Client: The target is a DUF968 domain-containing protein from Aeromonas.

Target sequence: MAELRGRIKAKPVVKAIDPEPPMLHIPRPKMKRWESANYLAFVRQLPCVVTGQTDGIEAHHVVGHGLSVMGSKTHDLMAFPLCHQAHMELHNNGWQRWEQAHGSQLDHVAMTLNKAAGLGVFG

Starting minibinder sequence: MSAREYFRLALKYLRLYARFSKKMSKKEREEVEEKFFEYMERVIEIQRAQRRRRRAASSSSSSAAQ

Computed backbone of the complex, before any changes:
């Protein structure tokens, strides 16, 4: 049976959250998703992370990785630049195989965010 | 804390997720993801405020802040 886990996990990856604090499940307002046409336009000005070309760039939102955004959330922070051909390659080969060839989507997002942070485009 | 420091923390959690999500429980993945977005929201708020101050300083219009 799947009862699990327990209480053994308080691991170094994430600080254990002590359930004793009164973090009741107070209904939070629906989680805000950050949507910014300005940010996506900035992403489309960046070179494709695969080919380096600067023409025809699409802002691709990360797929996979168990993120809660499996198509039901649109967070524009999770976009990085791909030309159409590389975008189609990702669609056709699947994200796991694509990442073996071209690097993790999450690392590409991190680099894209780094470029954006210095330019103040998040506001 | 400055926008730069919040941003560094946000990226720390994103890279932590990228490197170790396979070793995390579902709850841990959700917590790390939540921290990334929480810190990015603070960066966004600070940059938005900075942008408003720069626009107000350069504008000759008197219909600015309240």
């Amino acid at each position: 049976m799947a009862e699990l886990r327990g209480r053994i996990k308080a691991k170094p990856v994430v600080k254990a959250i002590d359930p004793e604090p009164p973090m009741l499940h107070i209904p939070r307002p629906k989680m805000k998703r950050w949507e910014s046409a300005n940010y996506l336009a900035f992403v489309r000005q960046l070179p494709c992370v695969v080919t380096g070309q600067t023409d025809g760039i699409e802002a691709h939102h990360v797929v996979g990785h168990g993120l809660s955004v499996m198509g039901s959330k649109t967070h524009d922070l999770m976009a990085f630049p791909l030309c159409h051909q590389a975008h189609m390659e990702l669609h056709n080969n699947g994200w796991q195989r694509w990442e073996q060839a071209h690097g993790s989507q999450l690392d590409h997002v991190a680099m894209t965010l780094n470029k954006a942070a210095g330019l103040g485009v998040f506001g | 804390m400055s926008a730069r420091e919040y941003f560094r923390l946000a990226l720390k959690y994103l890279r932590l997720y990228a490197r170790f999500s396979k070793k995390m429980s579902k709850k841990e993945r959700e917590e790390v993801e939540e921290k990334f977005f929480e810190y990015m929201e603070r960066v966004i708020e600070i940059q938005r405020a900075q942008r408003r101050r720069r626009r107000a300083a350069s504008s000759s219009s008197s219909s600015a802040a309240q």

Consultant: All structures and binding effects here are computed rather than measured, and may be mistaken.

Client: The first design puts p.Glu31Gln and p.Glu34Arg in the binder's second helix. Glu31 has no steady partner, and Glu34 rests against target Met31. Do they weaken or strengthen the association?

Consultant: Neither, by prediction. Gln31 only grazes target Val14, Arg34 finds no partner, and binder Arg19 loses its salt bridge to target Asp107. Those lost contacts seem dispensable. The starting design remains the reference.

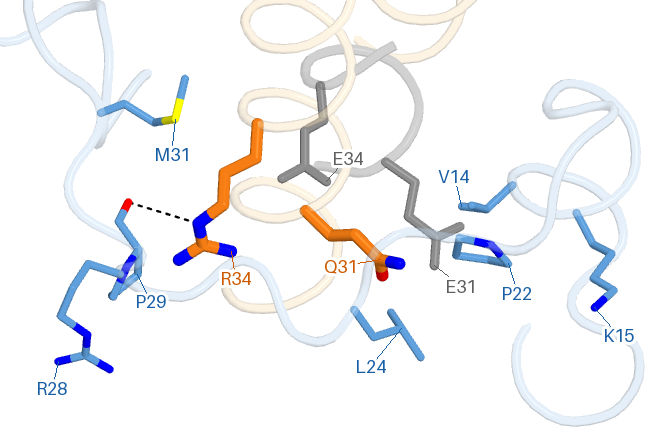
p.Glu31Gln and p.Glu34Arg near target Val14 and Met31, with old side chains gray, new ones orange and target residues blue. Here and below, any dashes link polar atoms that lie close in one sampled model; the description keeps to bonds found in a majority of the models.

Client: What about p.Arg19Leu with p.Glu33Gln? Arg19, in the first helix, pairs with target Asp107; Glu33, in the second, touches target Leu67 and hydrogen-bonds to Ser68. Is this worth pursuing?

Consultant: Not for binding; the prediction is essentially unchanged. Leu19 makes no lasting contact, and Gln33 keeps only Leu67. The lost polar interactions may be worth little because water competes for them.

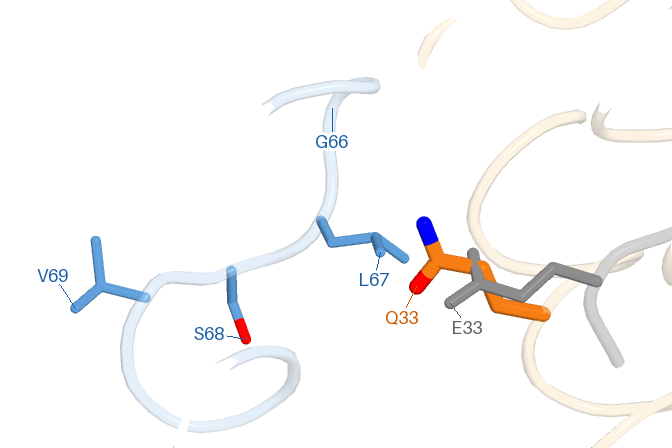
p.Glu33Gln beside target Gly66, Leu67 and Ser68.

Client: Take p.Tyr17His with p.Phe36Ile. Tyr17 hydrogen-bonds to the backbone of target His65 and Gly66 and lies against His65, Leu67 and Leu106. Phe36 covers target Met78 and Leu113. Is this a downgrade from the reference?

Consultant: Yes, a large predicted downgrade. His17 still touches His65 and Leu106 but loses the hydrogen bonds, while Ile36 hardly reaches Met78. Both replacements probably leave space unfilled, though their effects cannot be separated.

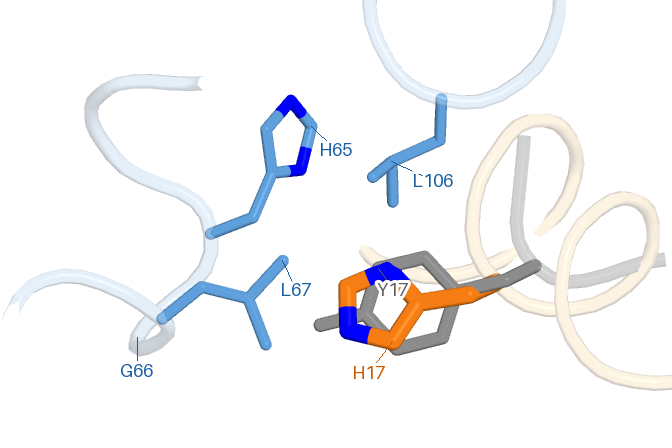
p.Tyr17His among target His65, Gly66, Leu67 and Leu106.

Client: In the second helix, p.Glu28Tyr replaces a residue with no steady contact, and p.Glu33Pro replaces the partner of target Leu67 and Ser68. Does the association weaken or strengthen?

Consultant: It is predicted to do neither. Tyr28 stays unengaged, and Pro33 keeps Leu67 without the Ser68 bonds. Proline often disrupts helices, so its tolerance here suggests an undemanding position.

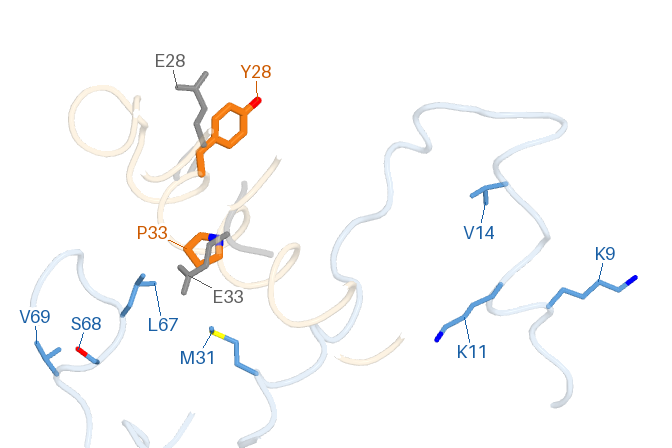
p.Glu28Tyr and p.Glu33Pro with target Val14, Leu67 and Ser68.

Client: Next come p.Phe7Gln and p.Gln47Leu. Phe7, in the first helix, nestles among target Leu113, Asn114, Ala117 and Phe122. Gln47, in the second, touches target Gly120 and Phe122 and hydrogen-bonds to the backbone of Ala117 and Phe122. Are these worth pursuing?

Consultant: No, predicted binding is worse. Gln7 bonds to the Leu113 backbone and touches Ala117, but covers less of the patch. Leu47 retains Phe122 yet has no side-chain group for hydrogen bonding. The pair seems to put polar and greasy chemistry in each other's places; either could be responsible.

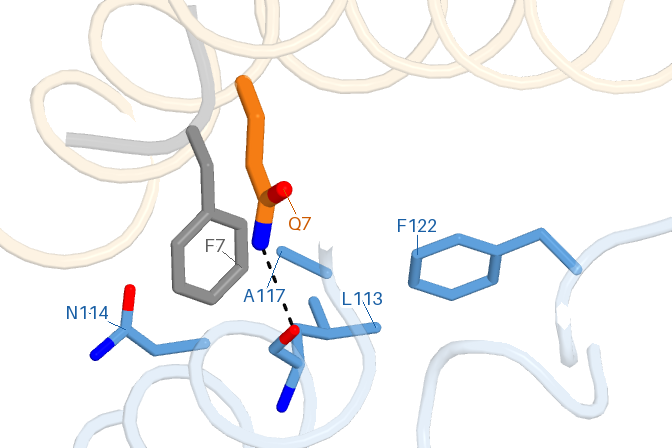
p.Phe7Gln facing target Leu113, Asn114, Ala117 and Phe122.

Client: Farther along the second helix, Ile44 contacts target Trp34, Leu77 and Phe122, and Arg48 meets the terminal Gly123. Would p.Ile44Thr with p.Arg48Asn count as a downgrade?

Consultant: Yes, the predictions rate it lower. Thr44 keeps only Phe122, Asn48 just brushes Gly123, and neighboring Gln47 loses its backbone bonds. Smaller polar residues probably loosen the grip on this hydrophobic cluster and the target's tail.

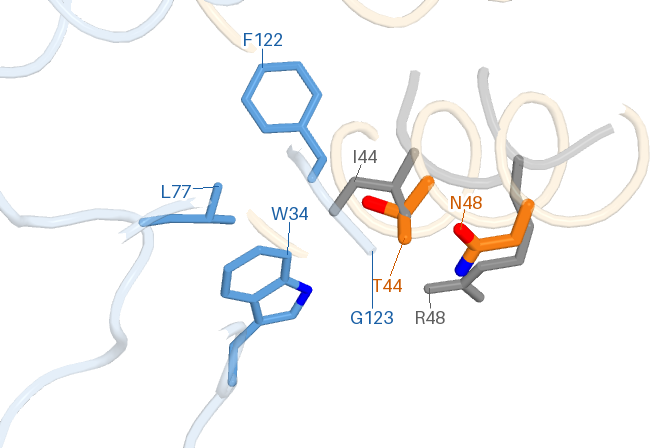
p.Ile44Thr and p.Arg48Asn with target Trp34, Leu77, Phe122 and Gly123.

Client: Now p.Arg4Met joins p.Glu33Gln. Arg4, early in the first helix, has no steady partner, while Glu33 engages target Leu67 and Ser68. Does this weaken or strengthen the association?

Consultant: It strengthens it in the predictions, and this design becomes the reference. Met4 settles on target Ala117, while Gln33 keeps Leu67 and bonds to the Gly66 backbone. The pose shifts, bringing binder Glu41 into a salt bridge with target Arg28. Gln33 brought no gain in its earlier pairing, so extra hydrophobic cover from Met4 is plausible, though not isolated.

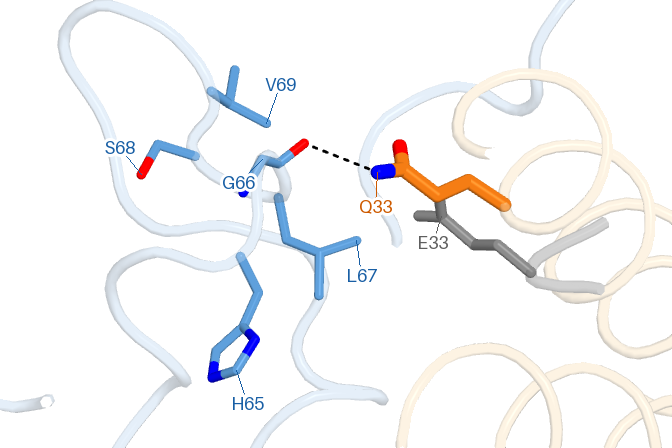
p.Glu33Gln alongside target Gly66, Leu67 and Ser68.

Client: On that reference, Arg15 in the first helix skims target Ala110, and Val32 in the second skims target Val14. Is p.Arg15Phe with p.Val32Leu worth pursuing?

Consultant: No, it is expected to bind worse. Leu32 sits more firmly on Val14, but Phe15 finds no partner, and binder Leu11 loses target Leu113. Added hydrophobic bulk may disturb existing packing, although the contacts give no clear cause.

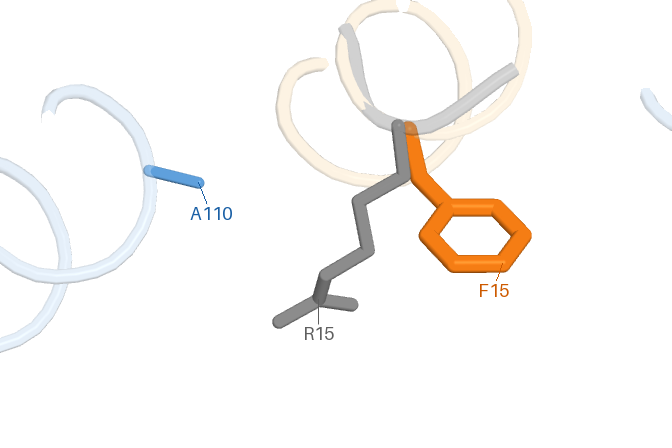
p.Arg15Phe near target Ala110.

Client: Consider p.Met40Trp with p.Arg42Thr, both in the second helix. Met40 lies on target Leu77 and Phe122; Arg42 pairs with target Glu20 but sits near the like-charged Arg28. Is this a downgrade?

Consultant: Yes, and the computed drop is large. Trp40 additionally reaches target Leu113, and Thr42 loses the salt bridge. The pose moves, with binder Phe36 leaving Leu113 and Gln47 losing its bond to Phe122. The bulky ring may crowd its neighbors, but the lost charge pair could also matter.

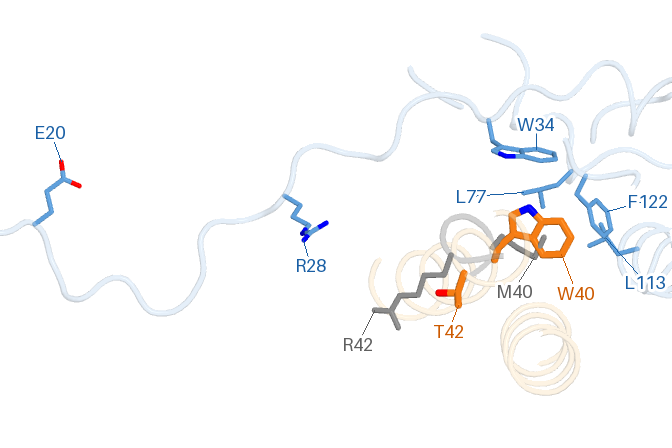
p.Met40Trp and p.Arg42Thr with target Glu20, Arg28, Leu77, Leu113 and Phe122.

Client: Arg51, late in the second helix, lightly touches target Asn38 and Gly123. Ser63, in the binder's tail, has no steady contact. Does p.Arg51Asn with p.Ser63Ala weaken or strengthen the association?

Consultant: The prediction is that it strengthens it, so both mutations enter the reference. Asn51 hydrogen-bonds to the backbone of target Gly120, while Ala63 stays unengaged. A short amide suits an exposed backbone, making Asn51 the likelier contributor, though it never appears as a lone change.

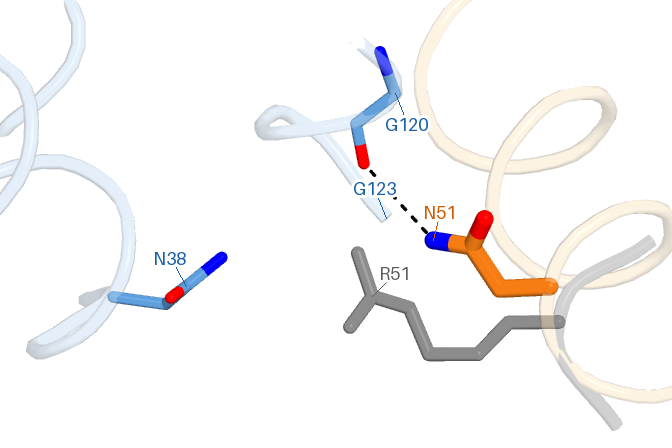
p.Arg51Asn near target Asn38, Gly120 and Gly123.

Client: Next, p.Glu34Met with p.Phe37Leu. Glu34 now only brushes target Lys30, whereas Phe37 is surrounded by target Met31, Leu67, His75, Leu77 and Met78. Is this worth pursuing?

Consultant: No, modelled binding is worse. Met34 has no partner, Leu37 keeps only His75, and the pose shifts. Leucine is hydrophobic too, but probably cannot span this pocket as a flat ring does.

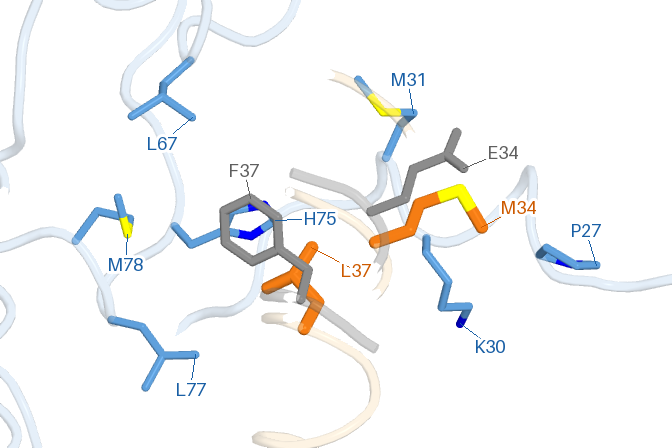
p.Glu34Met and p.Phe37Leu with target Lys30, Met31, Leu67, His75, Leu77 and Met78.

Client: At opposite ends of the second helix, Lys27 has no steady contact and Arg48 rests on target Gly123. Should p.Lys27Arg with p.Arg48Gln be considered a downgrade?

Consultant: Yes, a predicted downgrade. Arg27 stays unengaged and Gln48 still touches Gly123, but binder Tyr13 and Lys35 lose target Val14. A positive charge at 48 might suit the target's terminal carboxylate, though no such salt bridge appears, so the cause is uncertain.

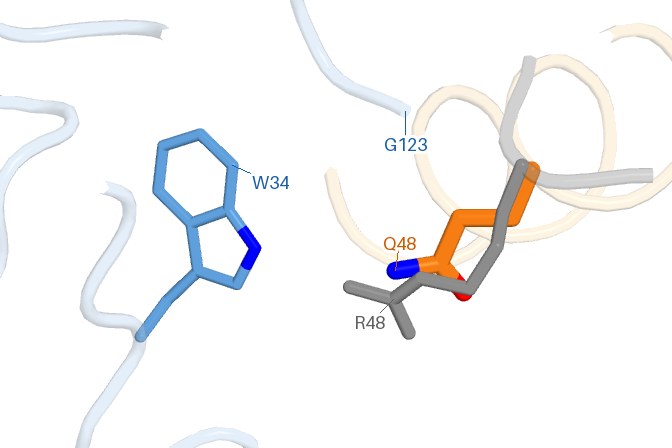
p.Arg48Gln near target Trp34 and Gly123.

Client: What about p.Glu34Met with p.Asn51Lys? Glu34 grazes target Lys30, and Asn51 bonds to the target's Gly120 backbone. Is the association weaker or stronger?

Consultant: Weaker, according to the predictions. Neither new side chain holds a contact. Lysine, like the original arginine, may be too long and flexible for that backbone bond. However, Met34 features in both this decline and the one with Leu37, so it may share the blame.

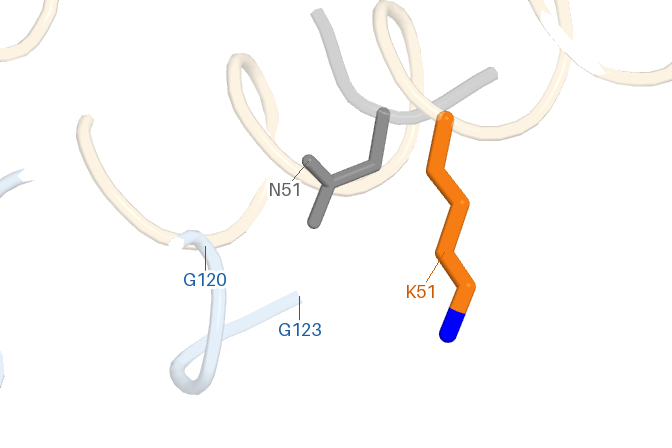
p.Asn51Lys near target Gly120 and Gly123.

Client: Now p.Ala18Asp accompanies p.Lys27Arg. Ala18, in the first helix, sits on target Leu106, and Lys27 has no partner. Is this worth pursuing?

Consultant: Not for binding, which is predicted to stay about level. Asp18 keeps Leu106 and hydrogen-bonds to target Ser104, but approaches the like-charged Asp107; these effects may cancel. Arg27, again unengaged, is tolerated, which points toward Gln48 in their earlier pairing.

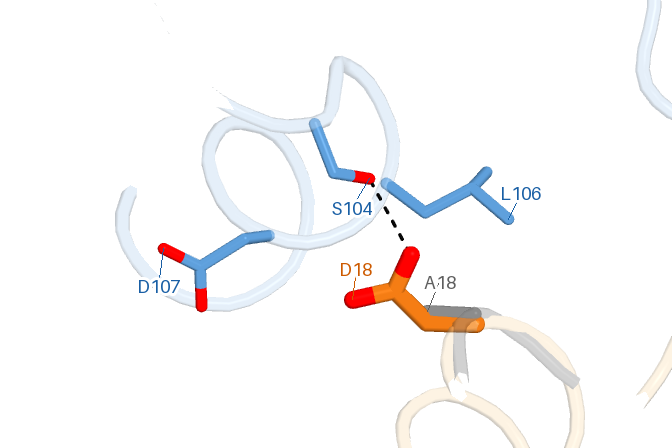
p.Ala18Asp beside target Ser104, Leu106 and Asp107.

Client: Phe20, in the first helix, lacks a steady contact. Lys35, in the second, touches target Val14 and pairs with Asp18. Is p.Phe20Tyr with p.Lys35Arg a downgrade?

Consultant: No, the predictions make it essentially a lateral move. Tyr20 meets target Val13 and Ile17, Arg35 moves to target Pro21, and binder Lys12 takes up the salt bridge with target Asp18. This early stretch of the target seems to trade partners without net gain.

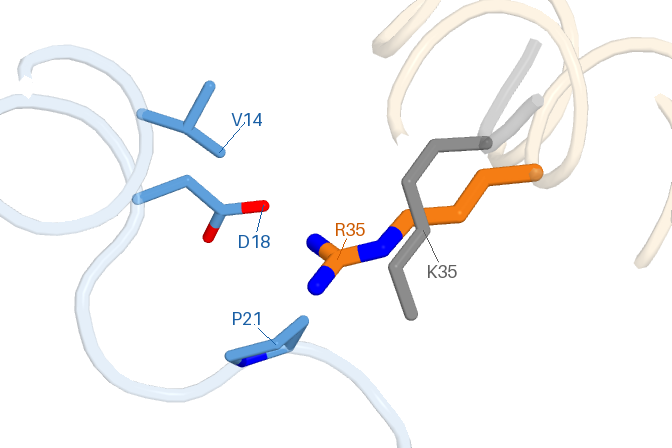
p.Lys35Arg with target Val14, Asp18 and Pro21.

Client: Take p.Tyr17His with p.Ala18Gly. Tyr17 bonds to the target's His65 backbone and lies against His65 and Leu106; Ala18 also touches Leu106. Do they weaken or strengthen the association?

Consultant: They are predicted to weaken it greatly. His17 keeps only Leu106, Gly18 makes glancing contacts, and binder Gln33 and Asn51 lose their backbone bonds. Both designs with His17 fall steeply, suggesting that histidine lacks tyrosine's reach, although glycine may also destabilize the helix.

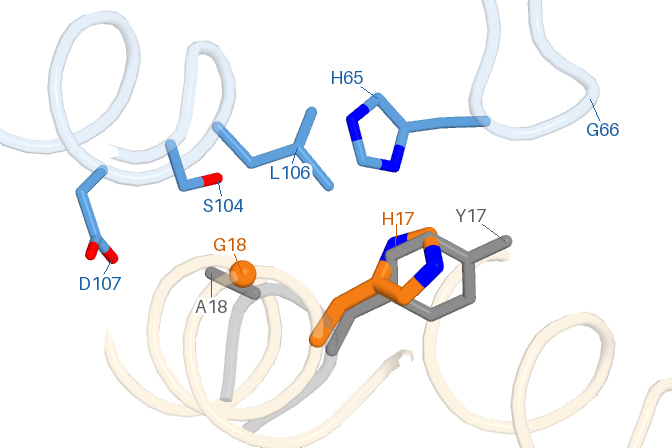
p.Tyr17His and p.Ala18Gly with target His65, Gly66, Ser104, Leu106 and Asp107.

Client: Which design is best overall?

Consultant: The one carrying p.Arg4Met, p.Glu33Gln, p.Arg51Asn and p.Ser63Ala. It is predicted to bind better than the start, with a confidently modelled interface.

Final sequence: MSAMEYFRLALKYLRLYARFSKKMSKKEREEVQEKFFEYMERVIEIQRAQNRRRRAASSSSSAAAQ

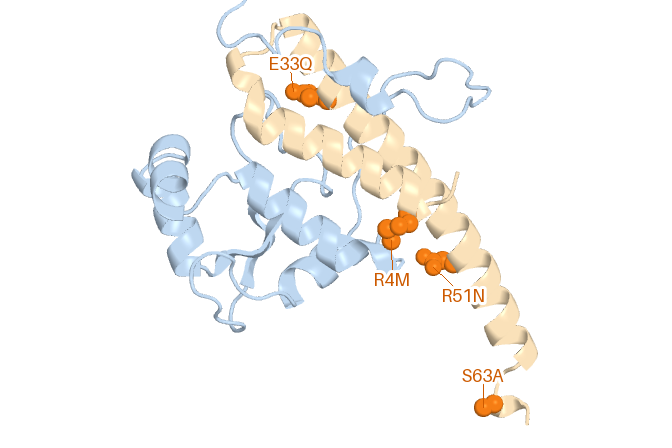
The final complex, with the target pale blue, the binder pale orange and side chains that differ from the start as orange spheres.

Client: What does this target want from a binder?

Consultant: The predictions favor hydrophobic cover over the target helix bearing Leu106, Ala110, Leu113 and Ala117, and over the loop residues Leu77, Met78 and Phe122. On the binder, that means aromatic rings at 7, 36 and 37, medium-sized nonpolar side chains at 40 and 44, and probably methionine at 4.

They also favor polar groups that reach the target's backbone: Tyr17 to His65, and Gln47 and Asn51 to its tail, with Arg48 kept nearby. The binder's Arg19 salt bridge looks optional, and position 33 is forgiving.

Designs fare worse in the predictions when they shrink the core side chains, make them polar, put tryptophan at 40 or lose the backbone bonds at 17, 47 or 51. Since the mutations come in pairs, each single-position preference remains an inference.